Q: The target is a type II toxin-antitoxin system RelE/ParE family toxin from Cyanobacteriota.

Target sequence: MNYELEIKAEALADLEGLTQVVRDRIATKINWLAENFEYITPQPLTGNLTFLYKLRVGDYRVLYSFSTEKKIITVHQIGHRRDIYRA

Starting minibinder: SYEELLRIRDSHVRVLREKGFDEEAEEIEKRYNALLMGLNLDEDYDENDEDFRKEMDEEMEALRKSFERLFERAKARGEANQ

A model of the two together, with the target as the first chain:
């Protein structure tokens, strides 16, 4: 069952700072996440202190949240793993 | 490894199908195939990366728990009704 995607303005701006090849890889894996989410185990960003999850795309991370009730995945931030883990 | 995941997928699917738990076999197969597709999309991953290894361990544990849950639910269904 497919989830719908919502991409926040900050994440769109993050994408503009990346090369086209990297943007395409990230977009492809975000679509994979939405198409297969009911079969995927979300990876929490930190223990049980946040409601944010991470998606790995090479050296980049996509930070997202989701609603099982609305079937929506919300992408909040996209960045290199060095820049994103504690911010 | 990727090939190891394929073998595990086929083994779990076979166990469920031999018991007649076809719906459960399809679900566990879809869960393994989703993981395998995600790995294919991320072909340049570093197997020595600690974050990657932790994520893979968590994914495999979740799949093992899913298999056990599906097996137990199918078994209980057969015992309760017919």
């Amino acid at each position: 069952m497919n989830y719908e995607l919502e991409i926040k303005a900050e994440a769109l701006a993050d994408l503009e700072g990346l090369t086209q090849v990297v943007r395409d890889r990230i977009a492809t894996k975000i679509n994979w996440l939405a198409e297969n989410f009911e079969y995927i185990t979300p990876q929490p960003l930190t223990g049980n202190l946040t409601f944010l999850y991470k998606l790995r795309v090479g050296d980049y991370r996509v930070l997202y949240s989701f609603s099982t009730e609305k079937k929506i995945i919300t992408v909040h931030q996209i960045g290199h793993r060095r820049d994103i883990y504690r911010a | 490894s990727y090939e190891e995941l394929l073998r595990i997928r086929d083994s779990h699917v076979r166990v469920l199908r031999e018991k007649g738990f076809d719906e459960e076999a399809e679900e566990i197969e879809k869960r393994y195939n989703a993981l395998l597709m995600g790995l294919n999309l991320d072909e340049d991953y570093d197997e020595n990366d600690e974050d990657f290894r932790k994520e893979m361990d968590e994914e495999m544990e979740a799949l093992r728990k899913s298999f056990e849950r599906l097996f137990e639910r199918a078994k209980a269904r057969g015992e309760a009704n017919q």

A: All structures and outcomes here are predictions, with no measured affinities behind them.

Q: What does Ala34Tyr do in the binder's second helix?

A: It ranks far worse than the starting design. The backbone of Ala34 hydrogen-bonds to the target's Trp32, whereas the tyrosine variant has no reliable modelled placement. A ring probably cannot fit where the helix lies so close to the target.

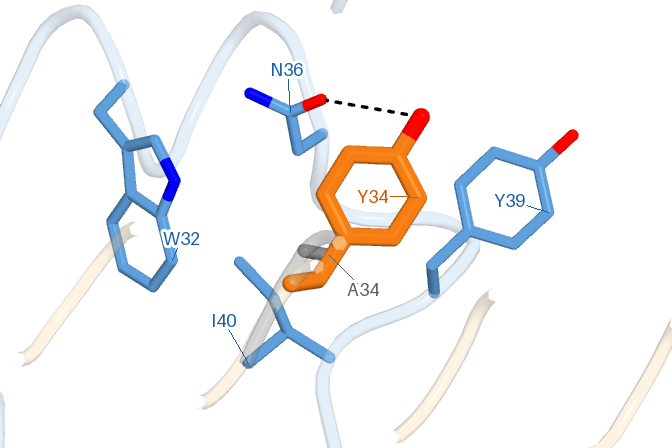
Ala34Tyr near target Trp32, Asn36, Tyr39 and Ile40, with the old side chain gray, the new one orange and target residues blue. Only one of the repeated predictions is pictured each time, with dashes for its possible hydrogen bonds; only those that persist from model to model count as bonds in the text.

Q: What about Glu4Arg + Asp51Glu?

A: Predicted affinity is higher, and this variant becomes the parent. Position 4, in the first helix, makes no lasting target contact either way. In the third helix, Asp51 hydrogen-bonds to target Tyr85, while the longer Glu51 forms salt bridges with target Lys54, Arg61 and Arg81. Binder Asp49 loses its bridge to target Arg56. Reaching that basic cluster plausibly helps, though neither change is tested alone.

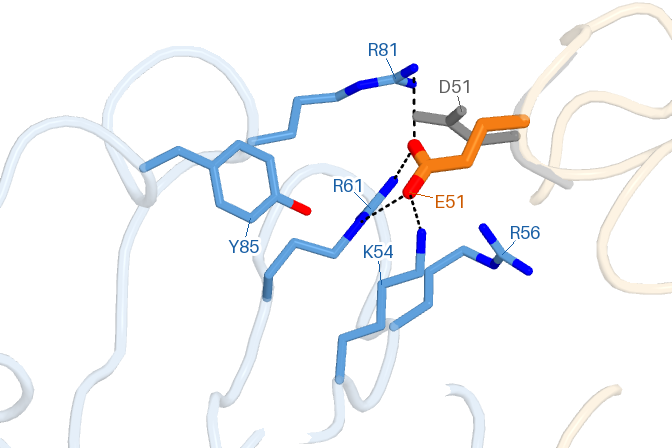
Asp51Glu with target Lys54, Arg56, Arg61, Arg81 and Tyr85.

Q: How does Asp42Asn + Glu51Asp compare?

A: It scores far below the parent. Asp42, in the loop after the second helix, pairs with target Arg25 and Lys29, packs against Arg56 and Val57, and hydrogen-bonds to the Gly58 backbone. Neutral asparagine offers hydrogen bonds but neither salt bridge. Asp51 still finds target Lys54 and Arg61, exchanging Arg81 for Arg56. The lost charge at 42 is a likely cause, but both changes may contribute.

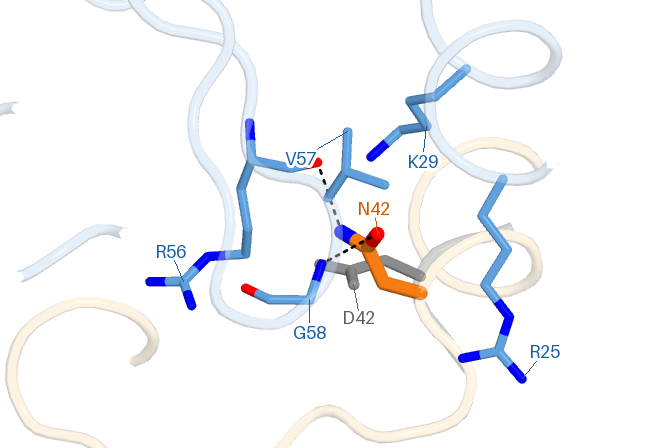
Asp42Asn with target Arg25, Lys29, Arg56, Val57 and Gly58.

Q: And Glu43Gly, next along the loop?

A: The ranking is essentially unchanged, so the parent stays. Glu43 has no consistent target contact, and glycine only grazes target Arg25. Binder Asp42 and Asp44 both lose their bridges to that arginine, suggesting those pairings are dispensable.

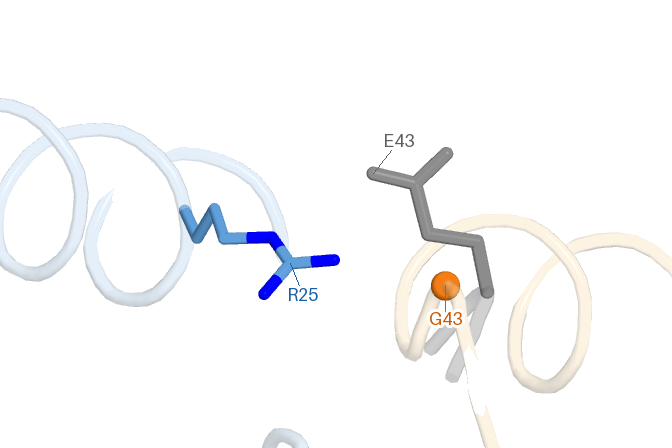
Glu43Gly beside target Arg25.

Q: What happens with Leu41Tyr + Glu51Leu?

A: This variant scores about level with the parent. Tyr41, in the second helix, covers target Thr28, Lys29 and Trp32 just as leucine does. Leu51 trades three salt bridges for packing against target Arg81, while binder Glu55 picks up target Arg61 and several hydrogen bonds rearrange. Gains may offset losses, but an acid at 51 does not appear essential.

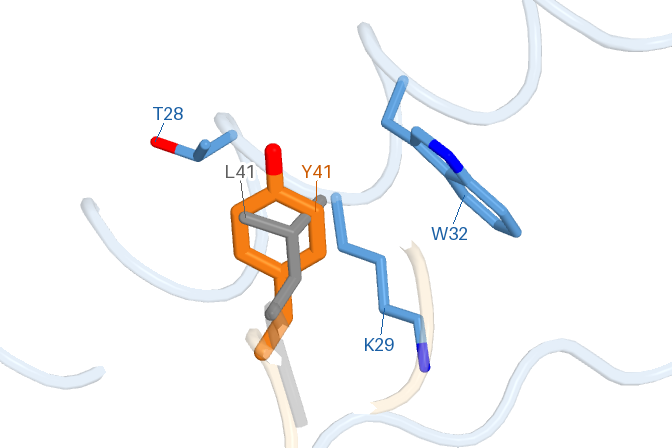
Leu41Tyr with target Thr28, Lys29 and Trp32.

Q: How does Phe52Glu fare in the third helix?

A: Predicted affinity is lower. Phe52 rests against target Arg56. Glutamate keeps that contact and adds a bridge to target Arg81, though binder Glu59 loses its hydrogen bond to target Gln43. A flat aromatic face may suit the arginine better than another acid does.

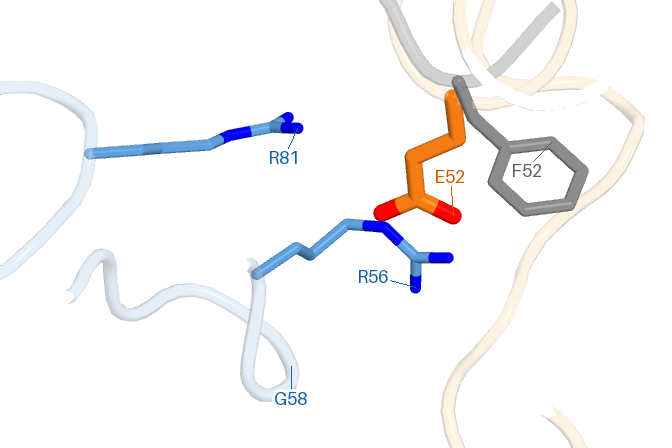
Phe52Glu with target Arg56, Gly58 and Arg81.

Q: What comes of Gly38Phe + Glu43Lys?

A: The pair ranks far worse. The backbone of Gly38, in the second helix, hydrogen-bonds to target Lys29. Phenylalanine instead presses against target Lys29, Trp32 and Leu55, and the binder shifts, with its Glu51 losing target Lys54 and Arg61. Lys43 makes no stable contact. Crowding at 38 seems likely, although the added positive charge could also hurt.

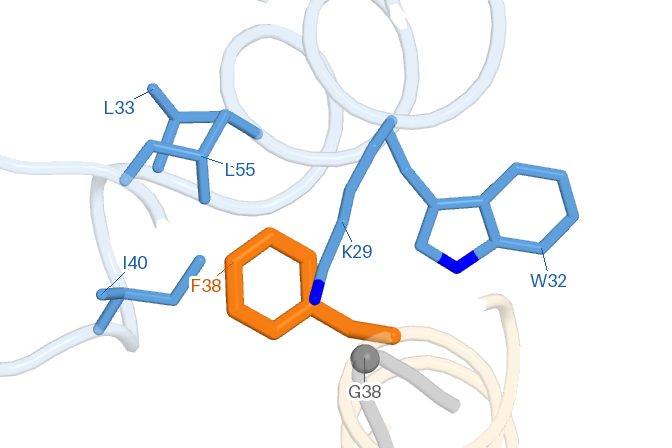
Gly38Phe among target Lys29, Trp32, Leu33, Ile40 and Leu55.

Q: What does Asp42Glu do?

A: Predicted affinity hardly moves. The longer acid keeps target Lys29, Val57 and the Gly58 backbone, and swaps a salt bridge with Arg25 for one with Arg56. Charge seems to matter more here than length.

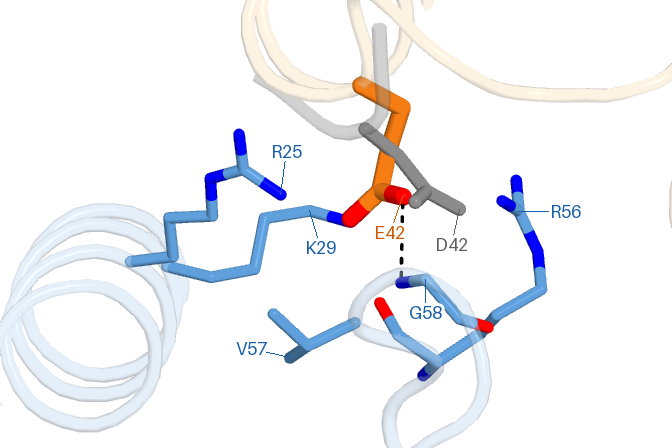
Asp42Glu with target Arg25, Lys29, Arg56, Val57 and Gly58.

Q: And Phe52Leu?

A: It ranks lower. Leucine still lies against target Arg56, but binder Gly38 loses its bond to target Lys29, and binder Asp42 leaves target Val57. With glutamate also falling short, the ring itself may matter, perhaps through a cation–π interaction.

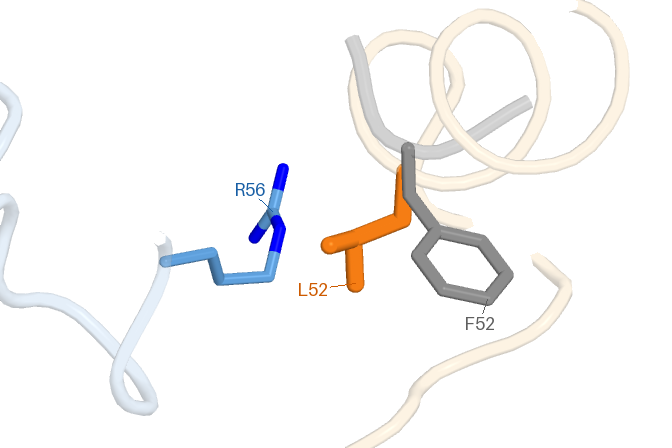
Phe52Leu beside target Arg56.

Q: Where does Leu41Met land?

A: It roughly ties with the parent. Methionine keeps target Lys29 and Trp32 but misses Thr28, and binder Ala34 loses its backbone bond to Trp32. This patch appears to accept differently shaped hydrophobic side chains.

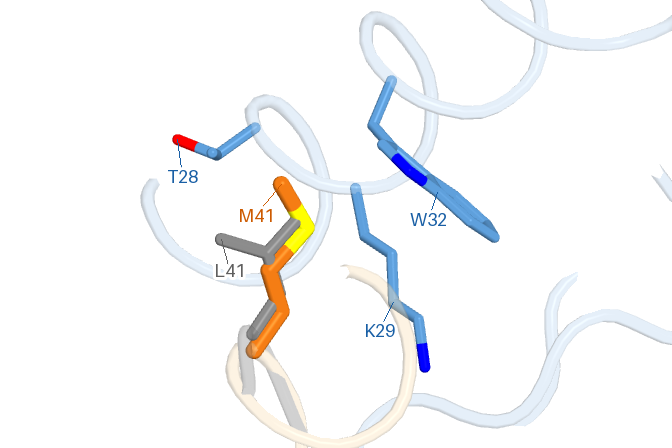
Leu41Met with target Thr28, Lys29 and Trp32.

Q: What about Asp42Arg?

A: Predicted affinity is much lower. Aspartate's whole network disappears, leaving arginine just brushing target Arg25, whose salt bridge passes from binder Asp44 to Glu43. A positive side chain is presumably repelled by this basic site.

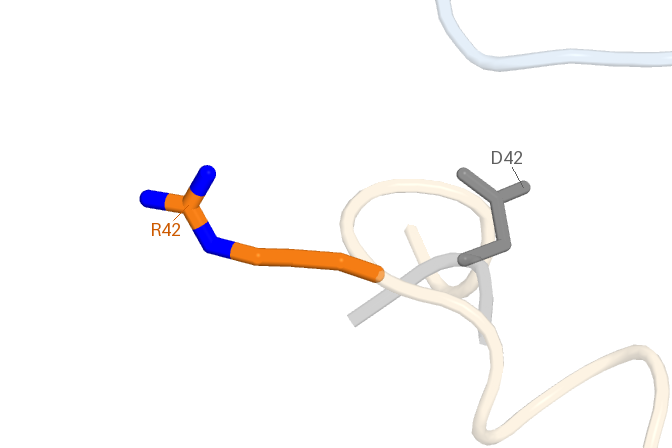
Asp42Arg, with the old binder laid onto the new pose and no target residue near enough to draw.

Q: How does Ala34Trp do?

A: It scores far below the parent. Alanine sits close enough for its backbone to bond with target Trp32, but tryptophan yields no dependable complex. As with tyrosine, lack of room is the likely reason.

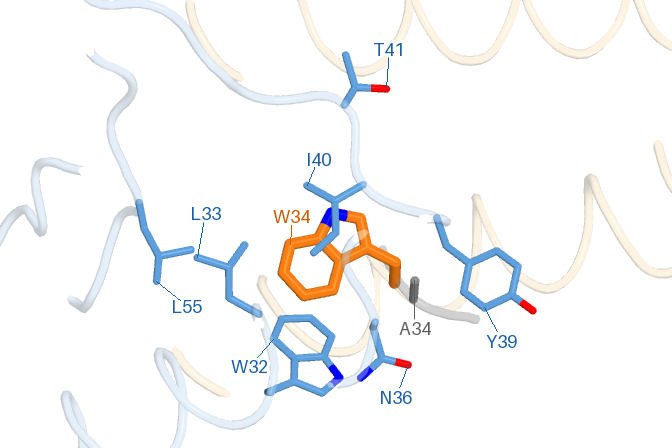
Ala34Trp with target Trp32, Leu33, Asn36, Tyr39, Ile40, Thr41 and Leu55.

Q: And Lys30Phe + Phe52Asp?

A: This variant ranks much lower. In the parent, Lys30 of the second helix leans on target Tyr39, and Phe52 on target Arg56. The variant's placement is too uncertain to read contacts from. Losing the ring at 52 fits the earlier declines, but the share due to Phe30 is unknown.

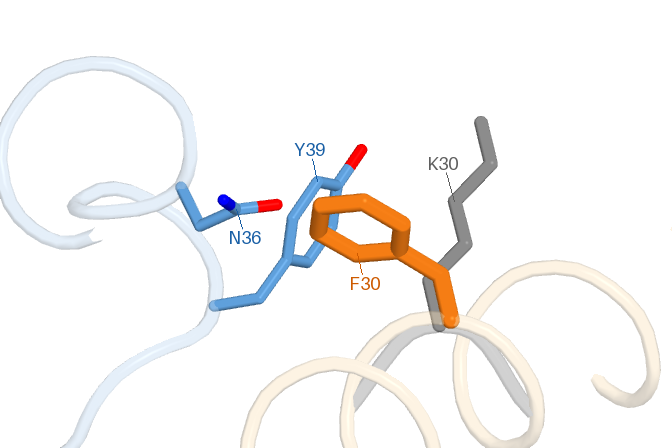
Lys30Phe near target Asn36 and Tyr39, with the variant laid onto the parent's pose.

Q: What does Glu59Ile do in the third helix?

A: The ranking stays about the same. Isoleucine replaces a hydrogen bond to target Gln43 with packing against it, and binder Glu55 loses its bridge to target Lys54. Position 59 apparently needs no charge.

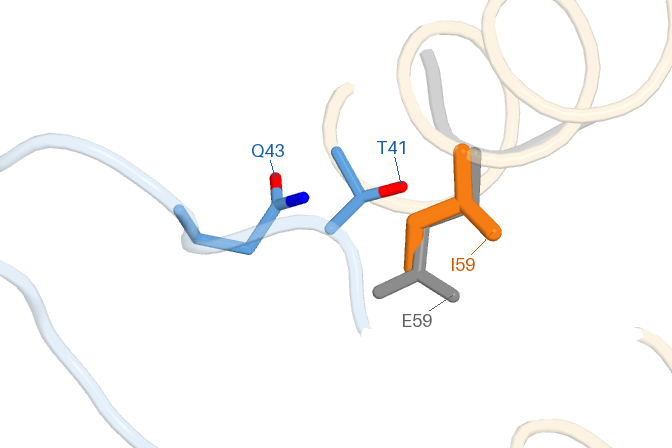
Glu59Ile with target Thr41 and Gln43.

Q: What about Glu55Gln, a turn earlier?

A: It scores below the parent. Glu55 bridges target Lys54 and Arg56, while glutamine gives up both and settles against target Gln43, which loses its bond to binder Glu59. The two are similar in size, so the missing charge probably explains the drop.

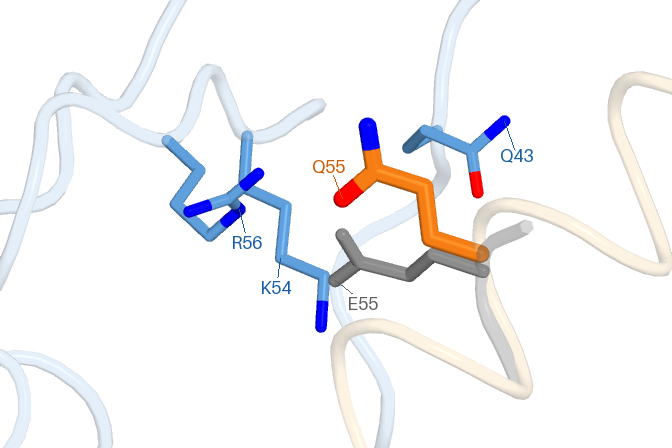
Glu55Gln with target Gln43, Lys54 and Arg56.

Q: How does Phe52Leu + Glu58Pro fare?

A: Predicted affinity is far lower. Leu52 again touches target Arg56, and Pro58 loses glutamate's faint contact with target Gln43. Bridges from binder Asp42 to target Arg25 and binder Glu51 to target Arg81 also vanish. Leu52 alone costs less, so proline probably adds to the damage by distorting the third helix.

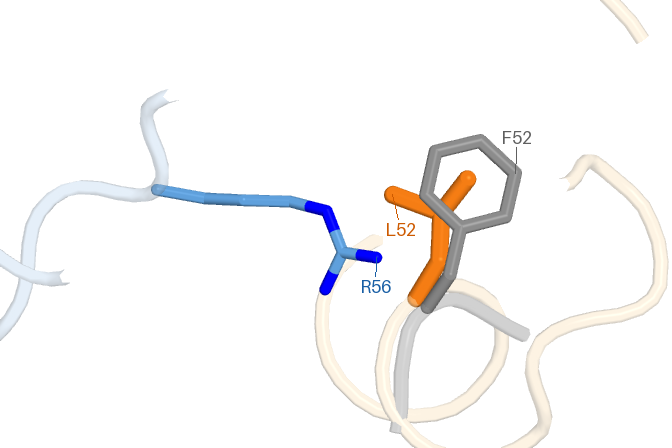
Phe52Leu, from the double variant, beside target Arg56.

Q: And Glu59Gln?

A: It ranks higher and becomes the parent. Glu59 hydrogen-bonds to target Gln43, whereas glutamine bonds to the backbone of target Thr41. Its amide can donate a hydrogen bond, which neither charged glutamate nor the isoleucine side chain can, and that may explain the gain.

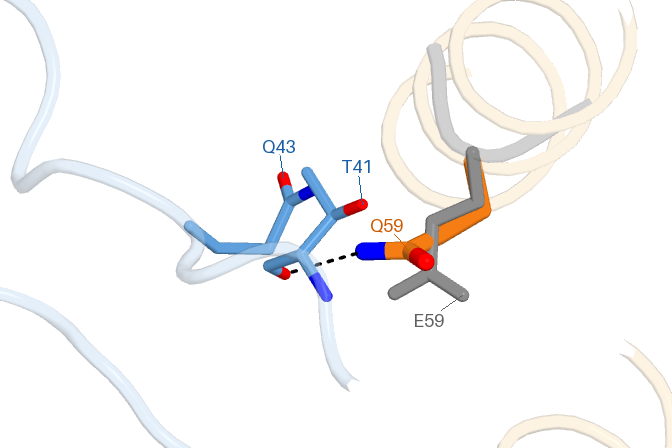
Glu59Gln with target Thr41 and Gln43.

Q: Which design is best overall?

A: The one carrying Glu4Arg + Asp51Glu + Glu59Gln. It ranks far better than the start, with a confidently predicted interface.

Final sequence: SYERLLRIRDSHVRVLREKGFDEEAEEIEKRYNALLMGLNLDEDYDENDEEFRKEMDEQMEALRKSFERLFERAKARGEANQ

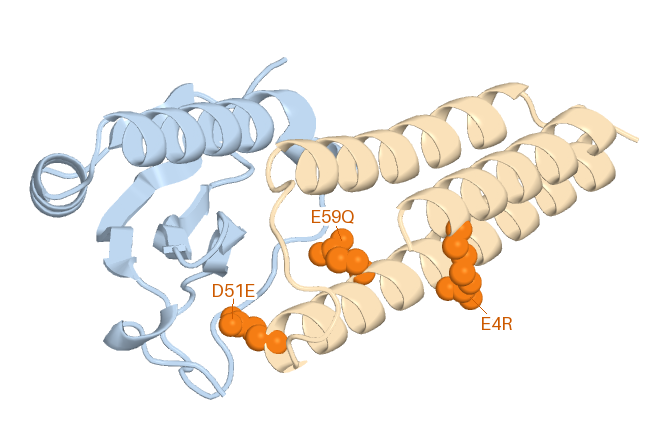
The final complex, with the target pale blue, the binder pale orange and side chains that differ from the start as orange spheres.

Q: What does this target want from a binder?

A: The predictions favor a helix lying close against target Trp32 and Tyr39, with small residues at binder positions 34 and probably 38. Binder Lys30, Arg31 and Met37 line that face, and position 41 takes a sizeable hydrophobic side chain.

Facing the target's basic residues, they favor aspartate or glutamate at binder position 42, glutamate at 55, and phenylalanine at 52 against target Arg56. Glutamate at 51 suits the same region, though its contribution is less certain. Glutamine is preferred at 59, beside the backbone of target Thr41.

They disfavor bulky rings at 34 and probably 38, a positive charge at 42, removing the ring at 52 or the charge at 55, and probably proline within the third helix.